# A minibinder against a VapC family toxin

The surface covered by this binder was mostly helical, with a patch of leucine, valine and tryptophan side chains bordered by charged residues and short loops. It belongs to a type II toxin-antitoxin system VapC family toxin from Devosia sp.

Target sequence: MIVVDASVALQWIAPEADGQSEAESVLVVRDLHAPDLLLVEVANALRKKVALGEVKEDQAFAGLRRIGEVLNVATVTADLSYRALELAIEIGHPVYDCVYLALAESLDATIATRDIELTKRFARAGYAHRLEALPVGGTSS

Starting 63-residue minibinder: MKLYSDEEVLRYFDENPEKKRKVAFLAEIKALEFGLNEEERREEYMRLAHHFYGIDLKAEAAQ

The binder's helix 2 lay across the target's W12, L27 and V70 and reached K56 and R66, while helix 3 rested against V28. Every effect described here rests on a model's rating of a predicted interface, so structures and outcomes alike were computed, not measured.

## Helix 3 and the binder's N-terminal region

Round 1 tried D56L in helix 3, and computed binding went up. The aspartate had only grazed the target's V28, whereas leucine settled against both V28 and V29. A nonpolar side chain probably suited these valines better than a charge that prefers water. The mutation was carried forward.

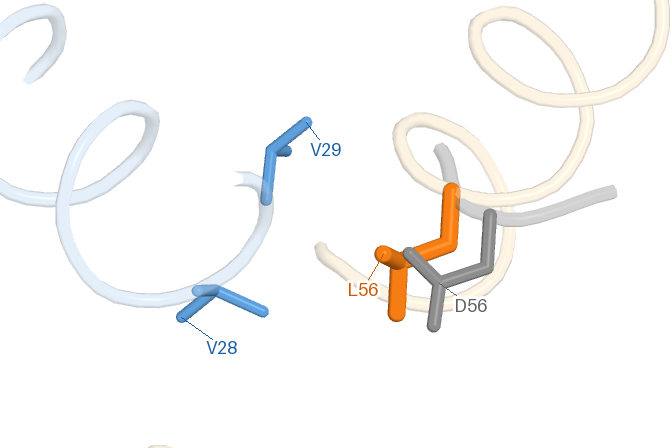
D56L beside the target's V28 and V29, with the old side chain in gray, the new one in orange and target residues in blue. Here and below, any dashes link polar atoms that lie close in one sampled model; the text counts only contacts that most of the models share.

Round 2 made L3E, and predicted affinity was about level with the best design so far. Neither residue at this loop position held a steady contact with the target. L3 stayed.

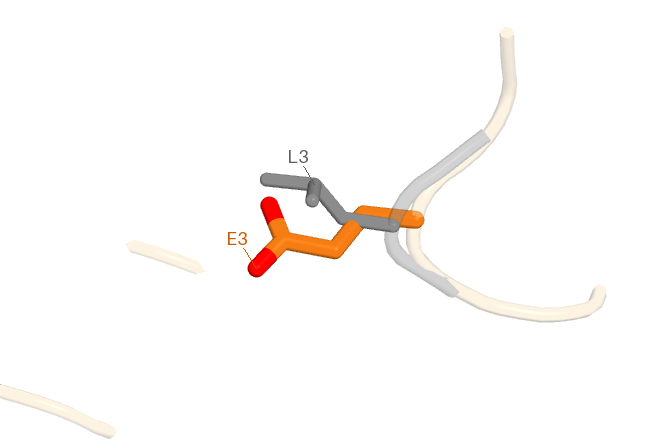
L3E, with no target residue close enough to draw.

In round 3, N16H was predicted to be tolerated, without benefit. This loop position also stayed off the target with either side chain, and the mutation was dropped.

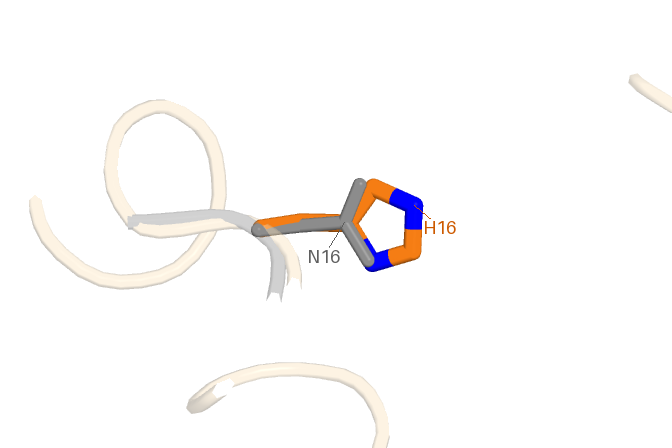
N16H, with no target residue within drawing range.

## Around the target's L27 and V28

Round 4 combined K22N and F52Q, and computed binding went down sharply. The binder's K22, in helix 2, had hydrogen-bonded to the backbone of the target's L27 and R30 while lying against L27, V28 and V70. Asparagine kept only the L27 interactions.

In helix 3, glutamine traded F52's contacts with the target's E24 and V28 for a hydrogen bond to the E24 backbone. The binder's I55 gained V28, but F25 lost G63 and L56 lost V29. This round could not divide the blame, and both mutations were discarded.

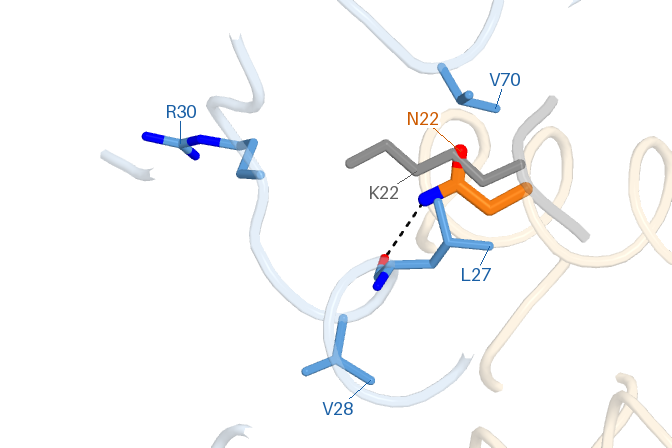
K22N with the target's L27, V28, R30 and V70.

## Helix 3 and its surroundings

Round 5 tested R47K, which left predicted affinity essentially unchanged. Both side chains were positive, and neither engaged the target steadily from this part of helix 3. R47 stayed.

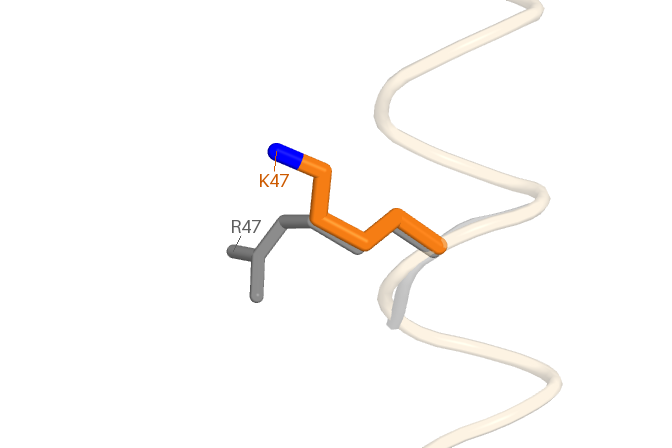
R47K, with no target residue near enough to show.

Round 6 brought I55M, also in helix 3, and computed binding held steady. Isoleucine had brushed the target's S25 and V29. Methionine made firmer contact with S25, and the binder's K30 formed a salt bridge with the target's E24. These additions brought no clear gain, and I55 remained.

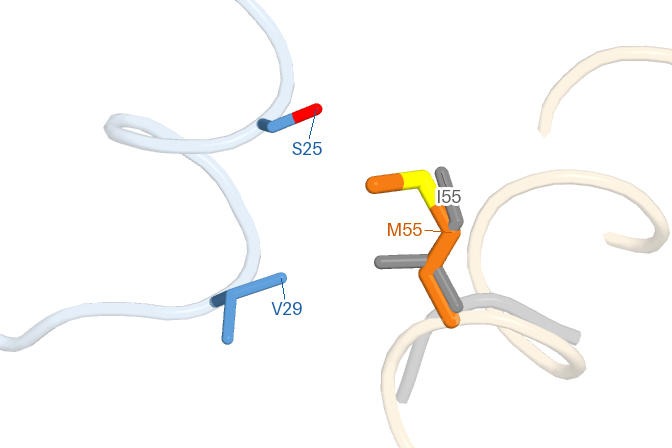
I55M near the target's S25 and V29.

## The edges of the contact surface

Round 7 paired R21M with E28D in helix 2, a combination predicted to be tolerated. Arginine had skimmed the target's E69 and V70, and methionine leaned on E69. Aspartate, though shorter than glutamate, preserved the contact and salt bridge with the target's R66, so either acid seemed to serve. Neither mutation was kept.

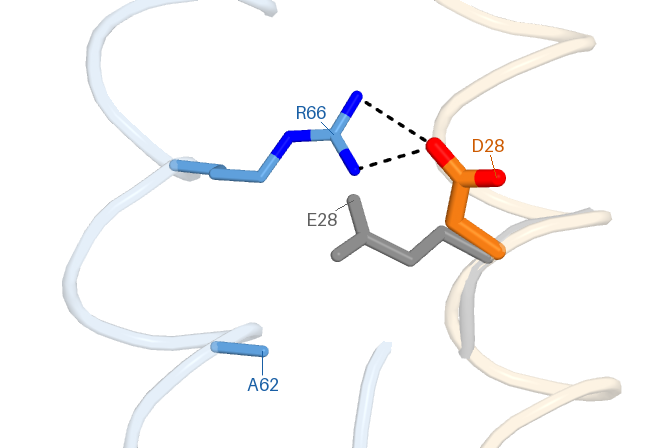
E28D with the target's A62 and R66.

With F52L in round 8, predicted affinity was much the same. Leucine held the target's V28 but gave up E24. Elsewhere, the binder's I29 gained A62, I55 gained S25 and A59 gained V29, while K22 lost V28. An aromatic ring appeared unnecessary here, but F52 stayed.

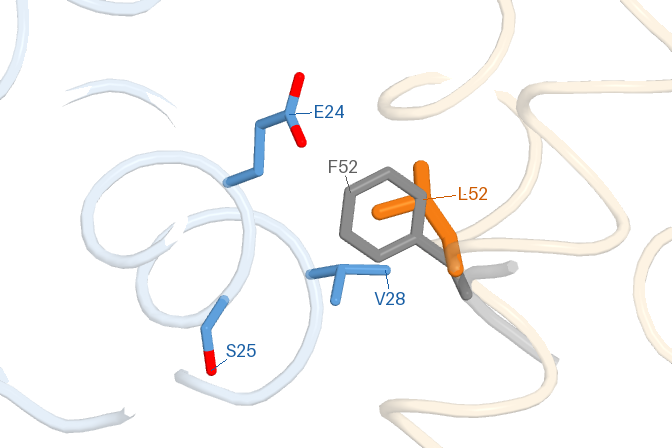
F52L among the target's E24, S25 and V28.

Round 9 joined L32I to F52H, and computed binding hardly moved. In helix 2, isoleucine kept leucine's contacts with the target's D58 and Q59, as well as the backbone hydrogen bond to K56. Histidine covered E24 and V28 as phenylalanine had. The contacts were preserved, and the pair was set aside.

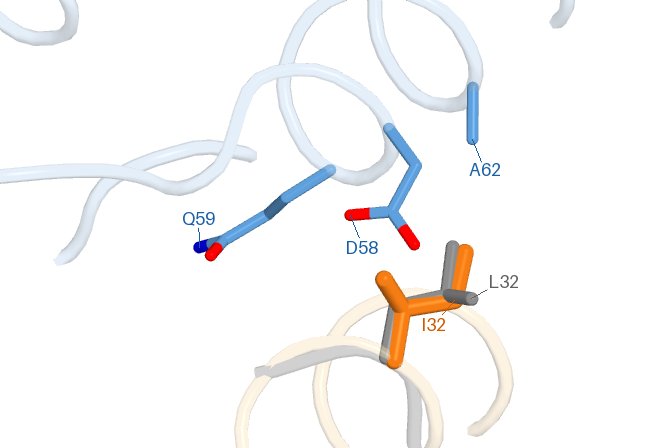
L32I beside the target's D58, Q59 and A62.

## Helix 1

In round 10, L10N made no appreciable difference to predicted affinity. Neither leucine nor asparagine had a lasting contact with the target from helix 1, and L10 remained.

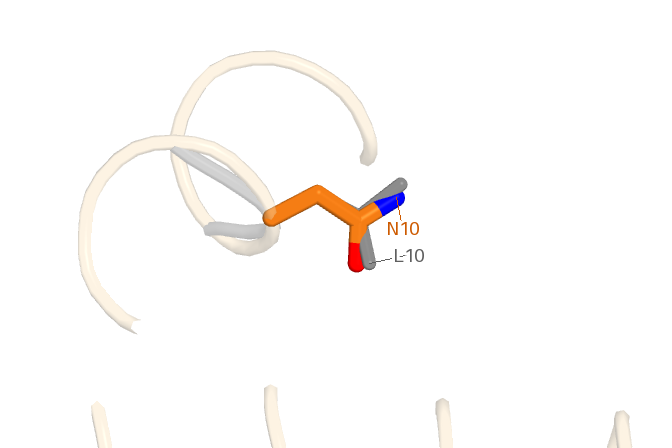
L10N, with no target residue close enough to appear.

## From the target's K56 to its V28 and V29

Round 11 introduced K22M and E33W, which were predicted to be severely damaging. The variant could not be placed reliably on the target, so its new contacts were unknown. Methionine lacks the amino group that lysine could offer to backbone oxygens. Tryptophan added bulk where E33 had touched the target's Q59 and made a backbone hydrogen bond to K56. Either could have contributed, and neither was kept.

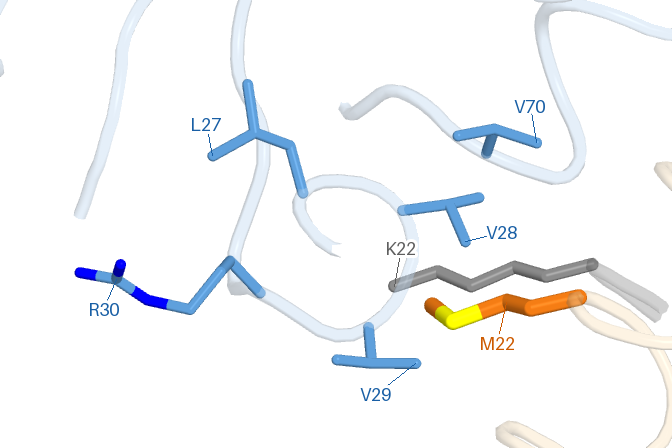
K22M with the target's L27, V28, V29, R30 and V70.

Round 12 made L56A, and predicted affinity was lower. Leucine had covered the target's V28 and V29, while alanine only just reached V29. Together with round 1, this suggested that leucine did more than remove a charge: it supplied enough nonpolar bulk to meet the valines. L56 stayed.

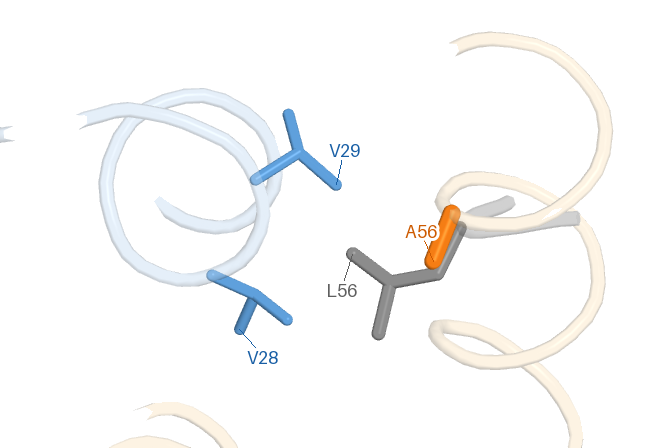
L56A facing the target's V28 and V29.

In round 13, K22N alone gave a design expected to be a much weaker binder. Asparagine still hydrogen-bonded to the target's L27 backbone and touched L27 and V70, but it lost V28 and the bond to the R30 backbone. Lysine's reach and positive tip probably both mattered. This mutation was enough to cause a large drop without round 4's F52Q, and it was rejected.

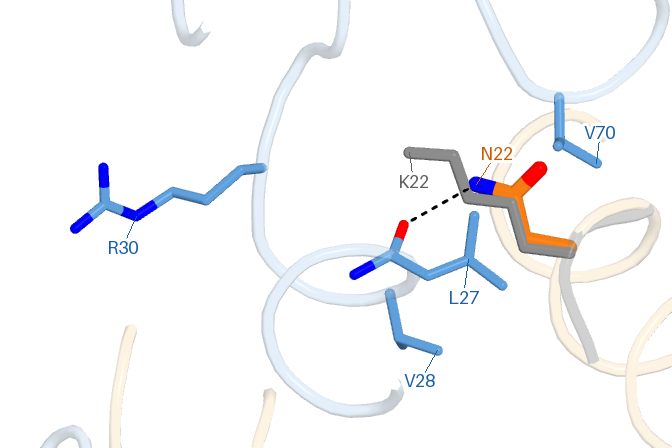
K22N amid the target's L27, V28, R30 and V70.

## Along helix 2

Round 14 combined K19E and E28V, and computed binding went down steeply. No dependable binding arrangement emerged. The binder's K19 had lightly touched the target's V28 and V29, and its charge was now reversed. Valine at position 28 could not form a salt bridge with the target's R66. That loss was a plausible cause, but it was not isolated, and both mutations were dropped.

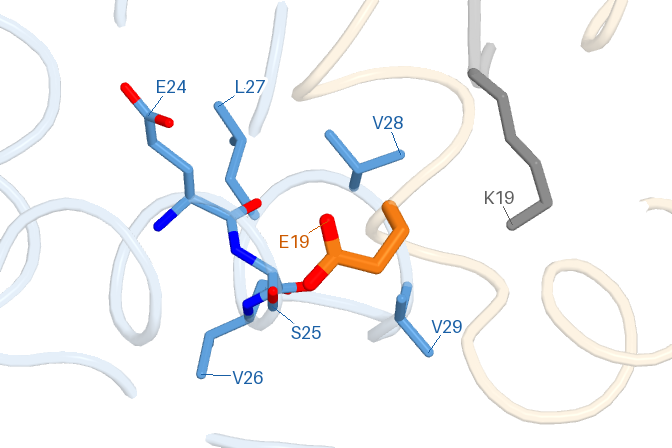
K19E, laid onto the earlier design's pose, with the target's residues E24 through V29.

Round 15 tried R21M with A59D, and the design was expected to bind about as well as the best design so far. Methionine again met the target's E69. In helix 3, aspartate pressed against the target's V29, which alanine had scarcely reached. The closer contacts brought no evident advantage, and neither mutation was retained.

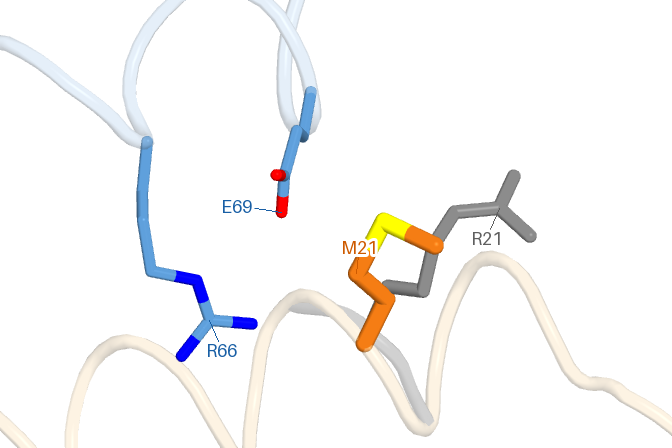
R21M near the target's R66 and E69.

With F25A in round 16, predicted affinity was far lower, and the model found no convincing placement. The binder's phenylalanine had nestled among the target's W12, L27, G63, R66, I67 and V70. Alanine's methyl group could hardly fill that largely nonpolar space, which suggested that the ring anchored helix 2. F25 stayed.

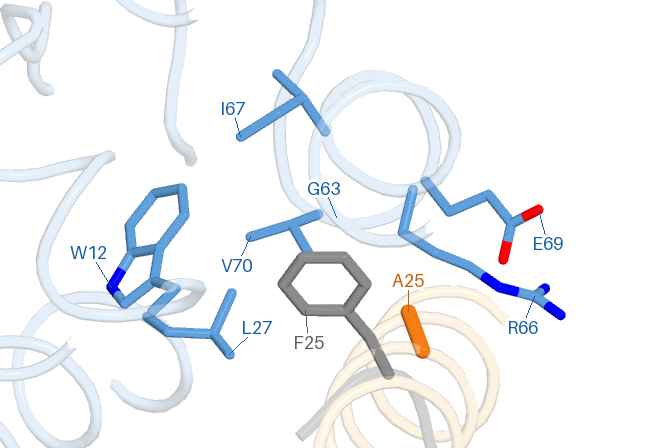
F25A surrounded by the target's W12, L27, G63, R66, I67, E69 and V70.

Round 17 paired K30R with R47K, and this was predicted to be advantageous. In helix 2, the binder's K30 had only glanced off the target's Q20 and E24, whereas arginine formed a salt bridge with E24. Position 47 still made no steady contact.

Because R47K alone had been neutral in round 5, K30R was the likelier source of the gain. Lysine had bridged to E24 in round 6 without overall benefit, so arginine's broader charged group may have made a better partner. Both mutations were carried forward.

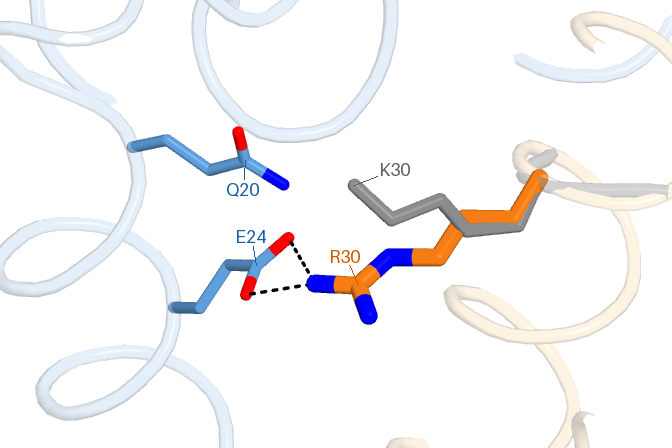
K30R with the target's Q20 and E24.

Round 18 applied K22E and A59M to this new best design, and computed binding went down a long way. Glutamate still touched the target's L27 and V70 but lost V28 and the backbone hydrogen bonds, as expected of a charged acid that cannot donate to carbonyl oxygens. At the binder's position 59, a faint contact with V29 became a faint one with V28.

Nearby, the binder's V23 lost V28, F25 lost L27 and L26 lost E24, while I29 gained A62 and F52 gained L27. Round 13 made K22E the main suspect, although it was not tested alone. Both mutations were discarded.

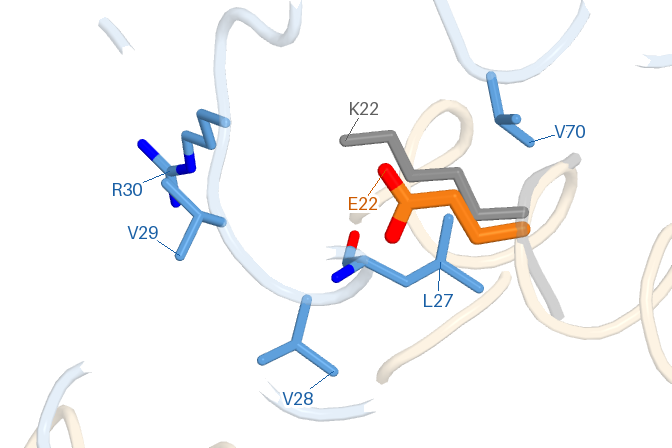
K22E with the target's L27, V28, V29, R30 and V70.

Round 19 made F25S and E33D, and predicted affinity was much lower, with no trustworthy model of the complex. Small, polar serine replaced the ring that had contacted the target's W12, L27, G63, R66 and V70. Aspartate shortened the side chain beside the target's Q59. The F25A result pointed toward the missing ring, though E33D could have contributed. Neither was kept.

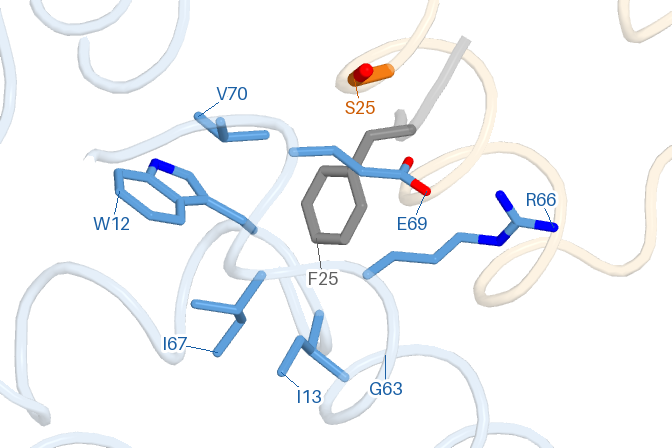
F25S among the target's W12, I13, G63, R66, I67, E69 and V70.

## The interface as a whole

The best design overall came from round 17 and carried K30R, R47K and D56L. It was expected to be a much stronger binder than the starting design, and its interface was predicted with confidence.

Final sequence: MKLYSDEEVLRYFDENPEKKRKVAFLAEIRALEFGLNEEERREEYMKLAHHFYGILLKAEAAQ

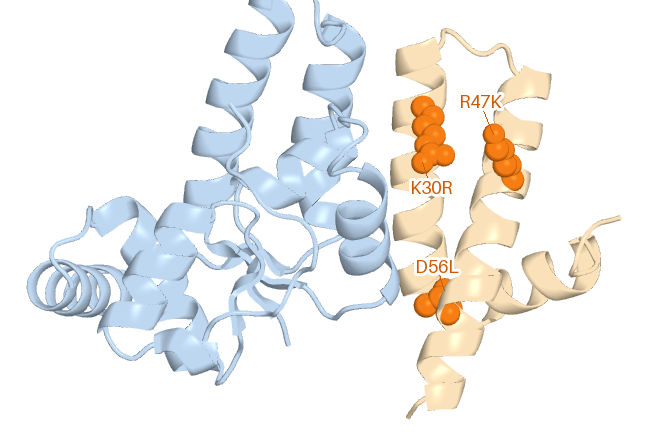
The final complex, with the target in pale blue, the binder in pale orange and the side chains that differ from the start as orange spheres.

The predictions favored a binder with a large nonpolar residue, F25, in the hollow around the target's W12, L27 and V70, and with K22 reaching the backbone of the target's L27 and R30. They also favored leucine at binder position 56 against V28 and V29. The binder's V23, L26 and I29 added nonpolar contacts but were never varied.

At the rim, the predictions appeared to favor arginine at binder position 30 opposite the target's E24 and, less certainly, an acid at 28 opposite R66. Binder positions 32 and 33 met the target's K56 and Q59, with leucine or isoleucine serving at 32, while position 52 accepted phenylalanine, leucine or histidine against V28.

The changes to avoid, by these predictions, were shrinking F25, replacing K22, and putting a small or acidic residue at binder position 56. Mutations tried on their own away from the interface offered no predicted gain.